The target is a DUF6538 domain-containing protein from Devosia.

Target sequence: MIHQRGPVFWFCKSVPVDLVDRLGHSDIRRSLRTSNARVARQRAWTLVLLVEDAFAVLRDEGLSPGARDALSAVLDHVMDDFDRKGSQWSSS

Starting nanobody, numbered sequentially along the chain: QVQLVESGGGLVRTGGSLRLSCAASGSDVSGFIAKWYRQAPGLQREWIATIASGDVVLYASSVEGRFTGSRENEETVYLYLNNLEPEDTAVYYCEVLDYDTPQSYWGQGTQVTVSS

Predicted starting complex, target first:
């Protein structure tokens, strides 16, 4: 689920075989943007919840072609938000 | 402490529309994900939408095309319910996931009742 890669922890989740074609990837990888293992675990659990929501969507009949792009956008937004919080919140 | 307040529920006819809102009060949470759930009597709670930003929303297939989630500000999340059917009758819950604490916060729910 998480591992350290250089100075920061990374999230890694395998995509279920039945969803690889729909998602276009065999796994989901994102930097957790932190070197603190406790923070990394907390962020990883948030990402697991988002990914499981997306997997449920991808398994449903009638899913639009945009669901794959929506998952990617959600994950990217959360990663960008981790960066904003790290820099902006330290000044407050 | 974060307080969530859902509102906008009510009684509406089949084919009608409602706008649900979920507001975080006393919160400085700028980095969160919002989710909407619903629970009909005697059934398990059902996830229906996940909202990361105003344009970035995941929908369950049961509501895709009929419901629209959006996030106007970092403090308010909306769920627009369109083309409502009696099977949409449920208590609708908002969950906010703060990724830094981390904590999830739940509202007390808002009742939506769709009459035929």
């Amino acid at each position: 689920m998480i591992h350290q890669r250089g100075p920061v922890f990374w999230f890694c989740k395998s995509v279920p075989v039945d969803l690889v074609d729909r998602l276009g990837h065999s796994d989901i990888r994102r930097s957790l943007r932190t070197s603190n293992a406790r923070v990394a675990r907390q962020r990883a659990w948030t990402l697991v919840l988002l990914v499981e929501d997306a997997f449920a969507v991808l398994r449903d009949e009638g899913l639009s072609p945009g669901a794959r792009d929506a998952l990617s956008a959600v994950l990217d937004h959360v990663m960008d938000d981790f960066d904003r919080k790290g820099s902006q919140w330290s000044s407050s | 402490q974060v307080q969530l307040v859902e509102s906008g529920g009510g009684l509406v006819r089949t084919g009608g529309s409602l706008r649900l809102s979920c507001a975080a009060s006393g919160s400085d949470v700028s980095g969160f994900i919002a989710k909407w759930y619903r629970q009909a009597p005697g059934l398990q709670r059902e996830w229906i939408a996940t909202i990361a930003s105003g344009d970035v929303v995941l929908y369950a297939s049961s509501v895709e095309g009929r419901f629209t989630g959006s996030r106007e500000n970092e403090e308010t999340v909306y769920l627009y319910l369109n083309n409502l059917e009696p099977e949409d009758t449920a208590v609708y819950y908002c969950e906010v996931l703060d990724y830094d604490t981390p904590q999830s916060y739940w509202g007390q729910g808002t009742q939506v009742t769709v009459s035929s």

Nothing here is measured: structures and outcomes alike are computer predictions.

The first mutant carries Pro102Ala in the nanobody's CDR3, where the proline makes no steady contact with the target. It ranks higher than the starting design and becomes the parent. Ala102 packs against target Gln42 and binder Ile33 reaches target Thr46, although binder Ala52 and Leu97 each give up a contact. Removing the proline ring may let the loop settle against the target.

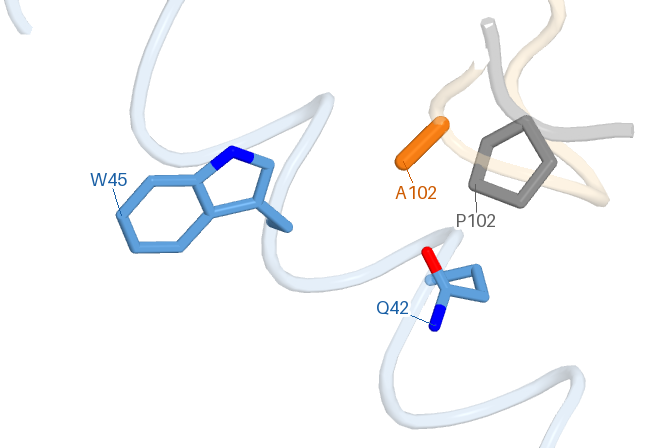
Pro102Ala beside target Gln42 and Trp45, with the old side chain in gray, the new one in orange and target residues in blue. Only one of the repeated predictions is pictured each time, with dashes for its possible hydrogen bonds; the text counts only contacts that most of the models share.

Leu58Tyr changes a CDR2 leucine that rests on target Asp53 and Ala54. The mutant scores far below the parent. No reliable binding pose emerges, probably because a long aromatic side chain cannot fit where the leucine sits.

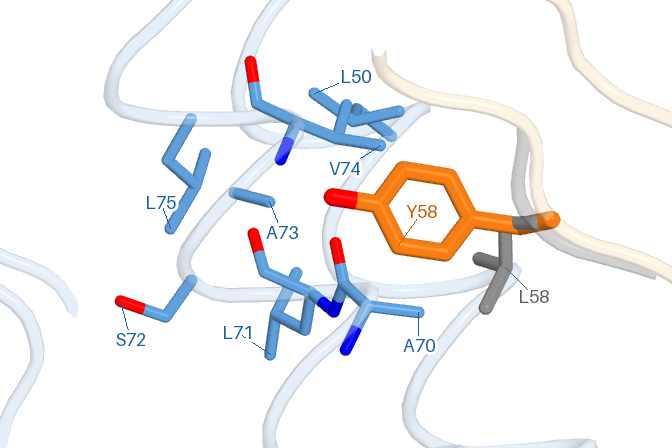
Leu58Tyr overlaid on the parent's pose, near target Leu50, Ala70, Leu71 and Val74.

In CDR1, Ile33Phe replaces an isoleucine that touches target Thr46. Predicted affinity is essentially unchanged, and the parent stays. The ring keeps Thr46 and adds target Leu50, but binder Ser61 loses its hydrogen bond to target Asp60, so gain and loss may cancel.

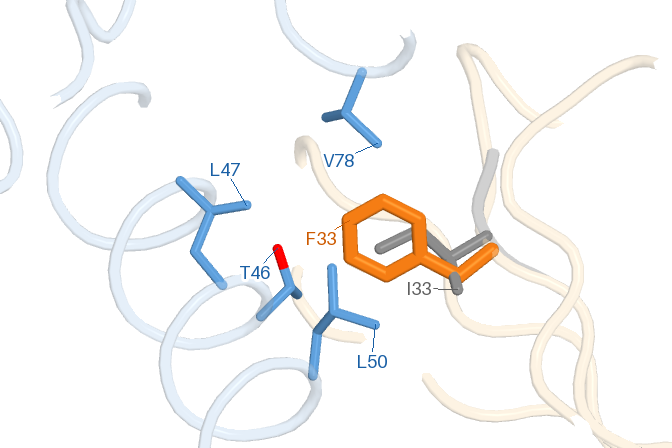
Ile33Phe with target Thr46, Leu47, Leu50 and Val78.

Ser27Phe + Thr50Tyr + Tyr99Gln alters all three CDRs. Ser27 grazes target Trp89, and Thr50 hydrogen-bonds to target Asp53. Tyr99 lies against target Thr46, Asp81 and Phe82, with a hydrogen bond to Asp81 and a backbone-to-backbone one to target Arg43. This combination ranks far lower. The model cannot place it with confidence; crowding at Asp53 is plausible, but no single mutation can be blamed.

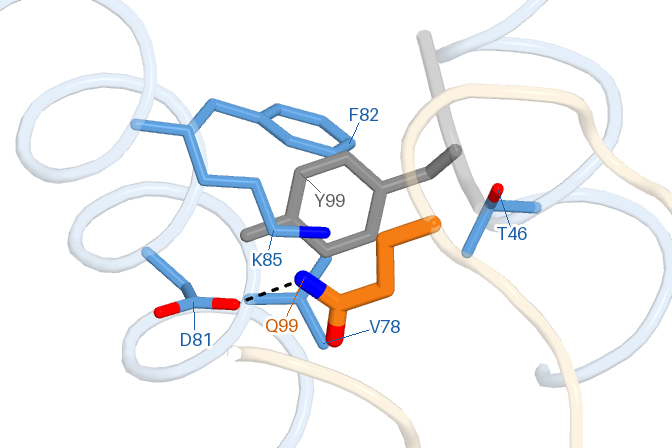
Tyr99Gln with target Thr46, Val78, Asp81, Phe82 and Lys85.

Tyr99Ser, on its own, removes the ring that lies on target Thr46, Asp81 and Phe82. It is predicted to stabilize the complex and is carried forward. Serine still hydrogen-bonds to Asp81 and adds a backbone hydrogen bond to Thr46. The pose shifts: binder Ala52 regains a backbone hydrogen bond to target His77, and binder Leu58 moves from target Asp53 toward Ala70. A small polar residue apparently keeps the useful bond while letting the nanobody reseat.

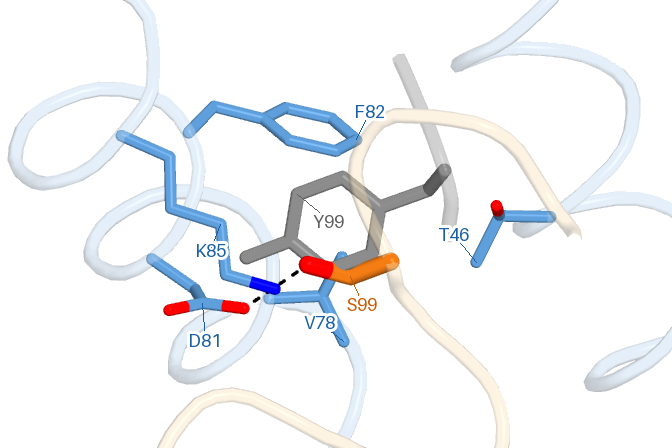
Tyr99Ser with target Thr46, Val78, Asp81 and Phe82.

Ile33Phe + Val56Ala + Leu58Ile changes three hydrophobic contacts. In the current parent, Ile33 touches target Val78, Val56 sits on target Ala73 and Val74, and Leu58 meets target Ala67, Ala70 and Leu71. The mutant scores above the parent and replaces it.

The pose moves again. Phe33 covers target Thr46 and Leu50, Ala56 keeps both of the valine's partners, and Ile58 nestles among target Ala54, Ala70, Leu71 and Val74. The three may together fit the nonpolar faces of the target helices more closely. Ile33Phe alone was neutral in an earlier parent, and the credit here cannot be divided.

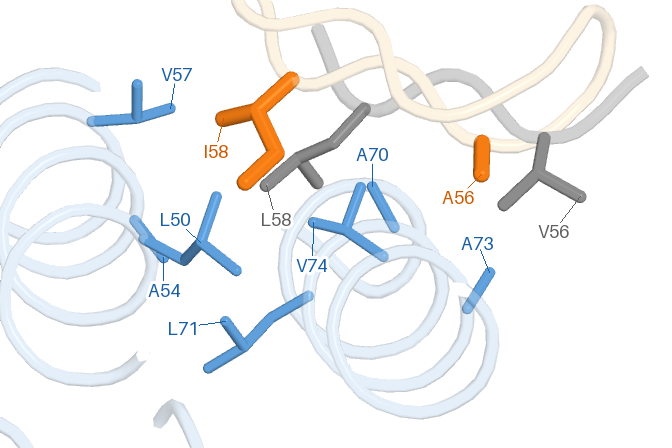
Leu58Ile and Val56Ala with target Ala54, Ala70, Leu71, Ala73 and Val74.

Val57Leu lengthens a CDR2 residue that only brushes target Ala70 and Val74. Predicted affinity is much lower, and no dependable pose is found. Such light contacts do not explain the drop, though the β-branched valine may help shape the strand that presents its two neighbors.

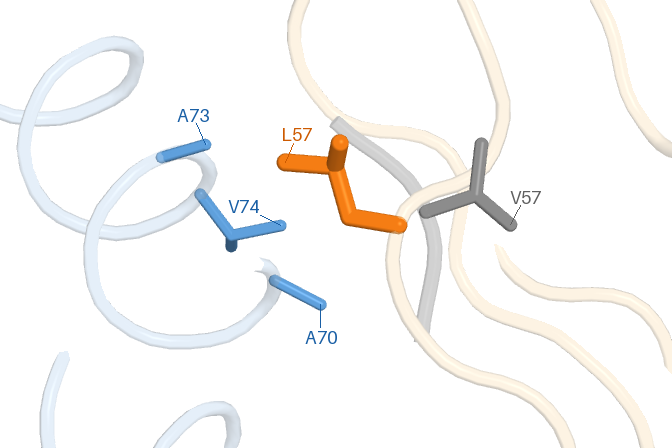
Val57Leu overlaid on the parent's pose, near target Ala70, Ala73 and Val74.

Gly31Ile adds a side chain in CDR1, where the glycine is just within reach of target Asp81 and Lys85. The mutant ranks far below the parent and has no well-defined pose. The loop may need glycine's backbone freedom, or a bulky nonpolar group may sit poorly beside two charged residues.

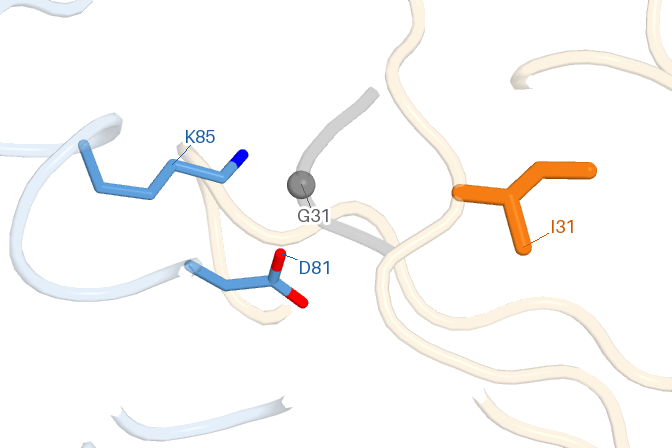
Gly31Ile overlaid on the parent's pose, near target Asp81 and Lys85.

Ala52His + Ser53Leu + Ala56Lys enlarges three CDR2 residues. Ala52 presses on target Val74 and His77 and makes a backbone hydrogen bond to the latter, Ser53 skims His77, and Ala56 rests on target Ala73 and Val74. Together they are predicted to destabilize the complex severely, leaving its arrangement uncertain. This loop lies close against a target helix and probably lacks room for the added bulk, although the mutations are not separated.

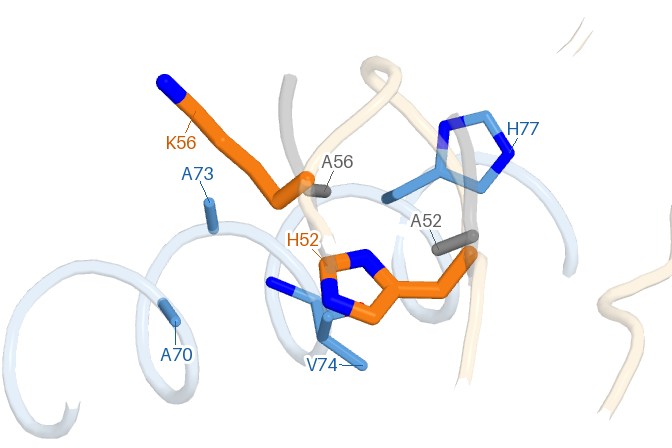
Ala52His and Ala56Lys overlaid on the parent's pose, near target Ala70, Ala73, Val74 and His77.

Ala56Pro changes only the alanine on target Ala73 and Val74. It scores far below the parent, without a convincing pose. Since both valine and alanine are accommodated here, size is an unlikely cause. Proline lacks a backbone NH and restricts the chain's angles, which could distort CDR2.

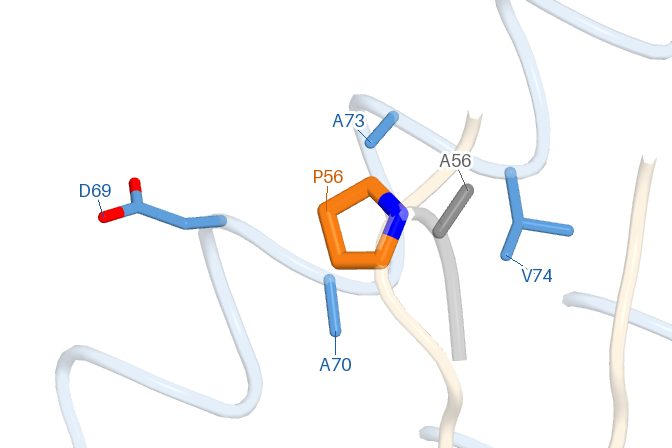
Ala56Pro overlaid on the parent's pose, near target Asp69, Ala70, Ala73 and Val74.

Ser30Asp puts a negative charge in CDR1, at a serine in marginal contact with target Arg84. The mutant ranks level with the parent and is not kept. Asp30 approaches target Arg84 and Lys85 but forms no salt bridge. Opposite charges that meet so loosely, presumably surrounded by water, seem to add little.

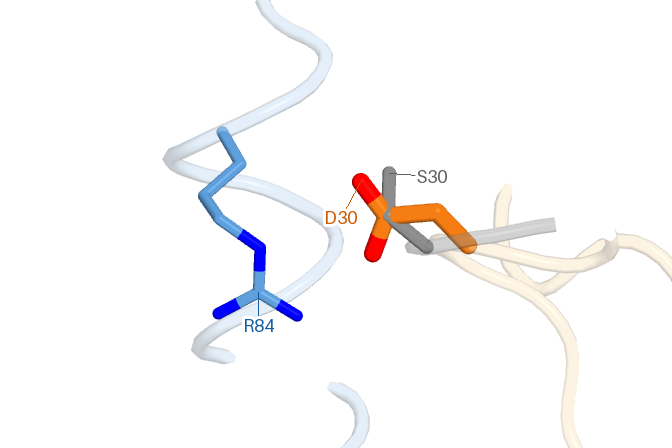
Ser30Asp with target Arg84.

Next comes Ala52Phe + Ile58Leu + Ser99Leu. Ala52 lies on target Val74 and His77, Ile58 sits among target Ala54, Ala70, Leu71 and Val74, and Ser99 hydrogen-bonds to target Thr46 and Asp81. Predicted affinity falls sharply, and the model settles on no trustworthy pose. Leucine served at position 58 in earlier parents, so suspicion falls more on the ring at 52 or the lost hydroxyl at 99, though neither is isolated.

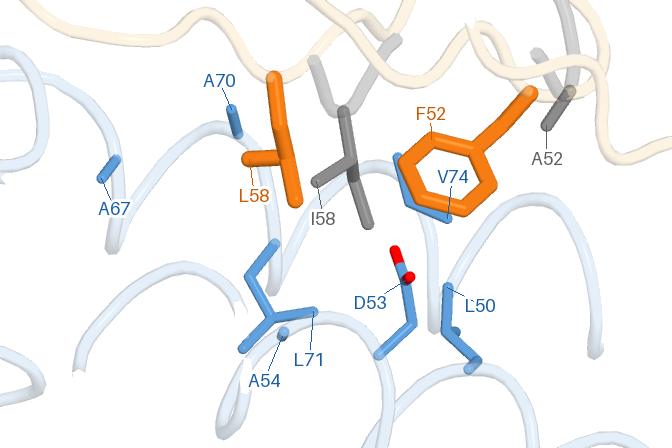
Ile58Leu and Ala52Phe with target Leu50, Asp53, Ala54, Ala70, Leu71 and Val74.

Ser30Lys + Thr50Asn + Thr101Ser combines two peripheral positions with a central one. Ser30 is at the fringe of target Arg84, Thr101 lightly touches target Gln42 and Thr46, and Thr50 hydrogen-bonds to target Asp53. The mutant ranks much lower and cannot be positioned reliably. Asparagine may miss the geometry of threonine's bond, or lysine may be repelled by Arg84; this mutant cannot tell the causes apart.

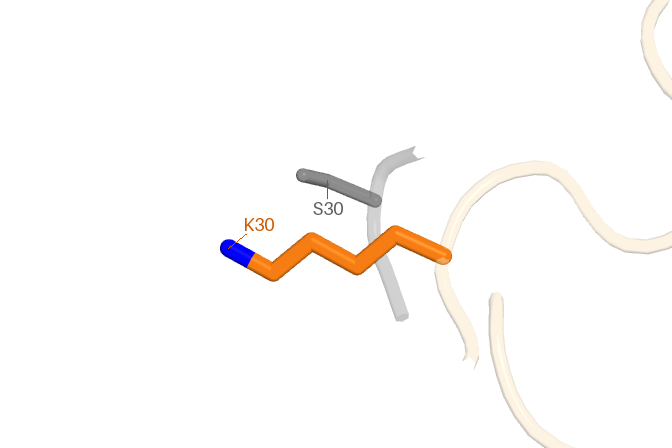
Ser30Lys, with no target residue close enough to be drawn.

Ser99Tyr restores the original CDR3 residue in place of the serine bonded to target Thr46 and Asp81. It scores below the parent, which is retained. Tyrosine keeps a hydrogen bond to Asp81 and adds packing on target Val78 and Phe82, while binder Glu74 gains a salt bridge to target Arg84. However, the backbone bond to Thr46 disappears, and binder Asp100 no longer lies against target Lys85. Serine is thus preferred in two backgrounds, which suggests that how CDR3 sits matters more than how much surface it covers.

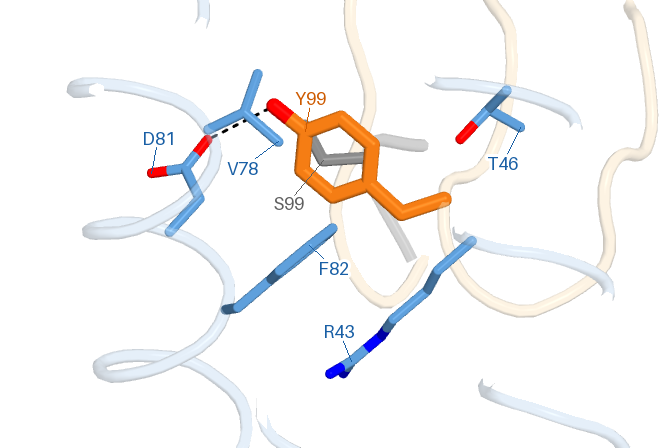
Ser99Tyr with target Arg43, Thr46, Val78, Asp81 and Phe82.

Thr50His replaces only the CDR2 threonine that hydrogen-bonds to target Asp53. It is predicted to destabilize the complex greatly, and no credible pose results. Histidine can donate a hydrogen bond, but its ring is probably too large to do so here. The tyrosine and asparagine mutants, though mixed with other mutations, are consistent with a need for threonine's compact hydroxyl.

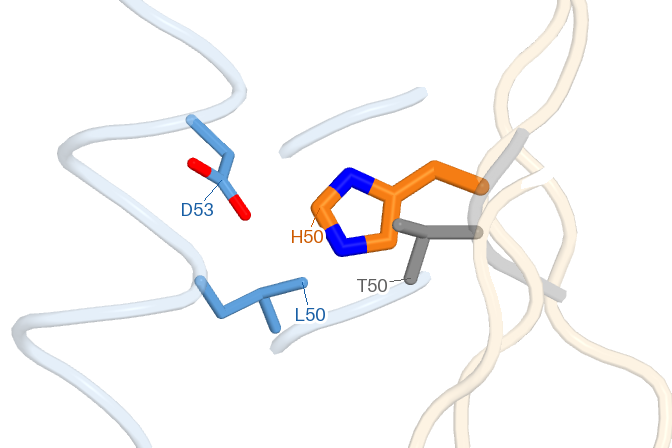
Thr50His overlaid on the parent's pose, near target Leu50 and Asp53.

Phe33Val shrinks the CDR1 residue covering target Thr46 and Leu50. The mutant scores far below the parent. Valine touches target Thr46 and Leu49 in a shifted pose, where binder Ala52 loses target Val74 and binder Ala56 loses both Ala73 and Val74. Isoleucine and phenylalanine both serve at this position, so valine may be too short to keep the nanobody seated with CDR2 on its helix.

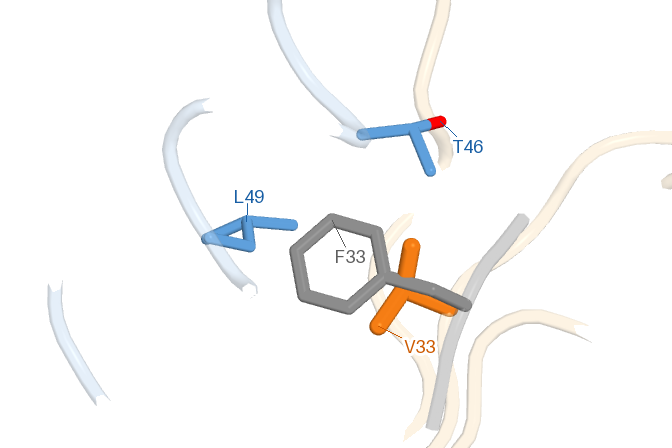
Phe33Val with target Thr46 and Leu49, the parent overlaid on the mutant's pose.

The best design overall carries Ile33Phe + Val56Ala + Leu58Ile + Tyr99Ser + Pro102Ala. It ranks far higher than the starting nanobody, and its interface is predicted with moderate confidence.

Final sequence: QVQLVESGGGLVRTGGSLRLSCAASGSDVSGFFAKWYRQAPGLQREWIATIASGDAVIYASSVEGRFTGSRENEETVYLYLNNLEPEDTAVYYCEVLDSDTAQSYWGQGTQVTVSS

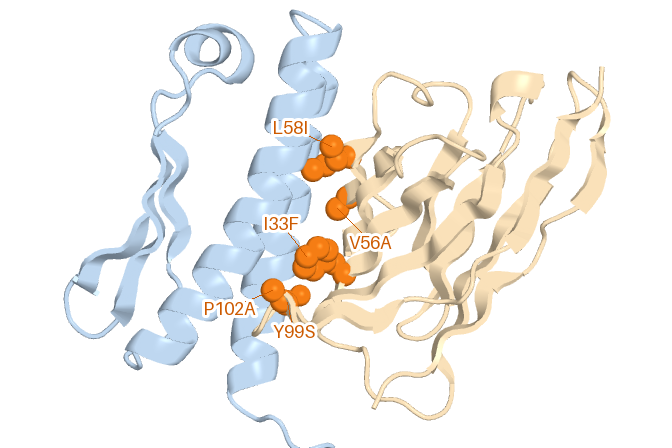
The whole final complex, with the target in pale blue, the nanobody in pale orange and the side chains that differ from the start as orange spheres.

The predictions favor a binder that lies closely along this target's helices. The nonpolar patch formed by target Ala54, Ala70, Leu71, Ala73 and Val74, with His77 beside it, suits small residues at binder positions 52 and 56 and an aliphatic one, such as isoleucine, at 58. Target Thr46 and Leu50 suit a sizeable hydrophobic residue at 33, either phenylalanine or isoleucine.

The polar anchor is target Asp53, which takes a hydrogen bond from binder Thr50 and a salt bridge from binder Lys35, with binder Trp47 packed alongside. In CDR3, the predictions favor serine at 99, bonded to target Thr46 and Asp81, and alanine over proline at 102. Binder Asp98 and Asp100 pair with target Lys85 and Arg43 respectively, although these two residues, like Lys35 and Trp47, are never varied.

The changes to avoid, as modelled, are replacing Thr50, crowding CDR2 with large side chains, and placing proline at 56, tyrosine at 58 or valine at 33. Binder Gly31 and Val57 are also best left alone, even though they hardly contact the target.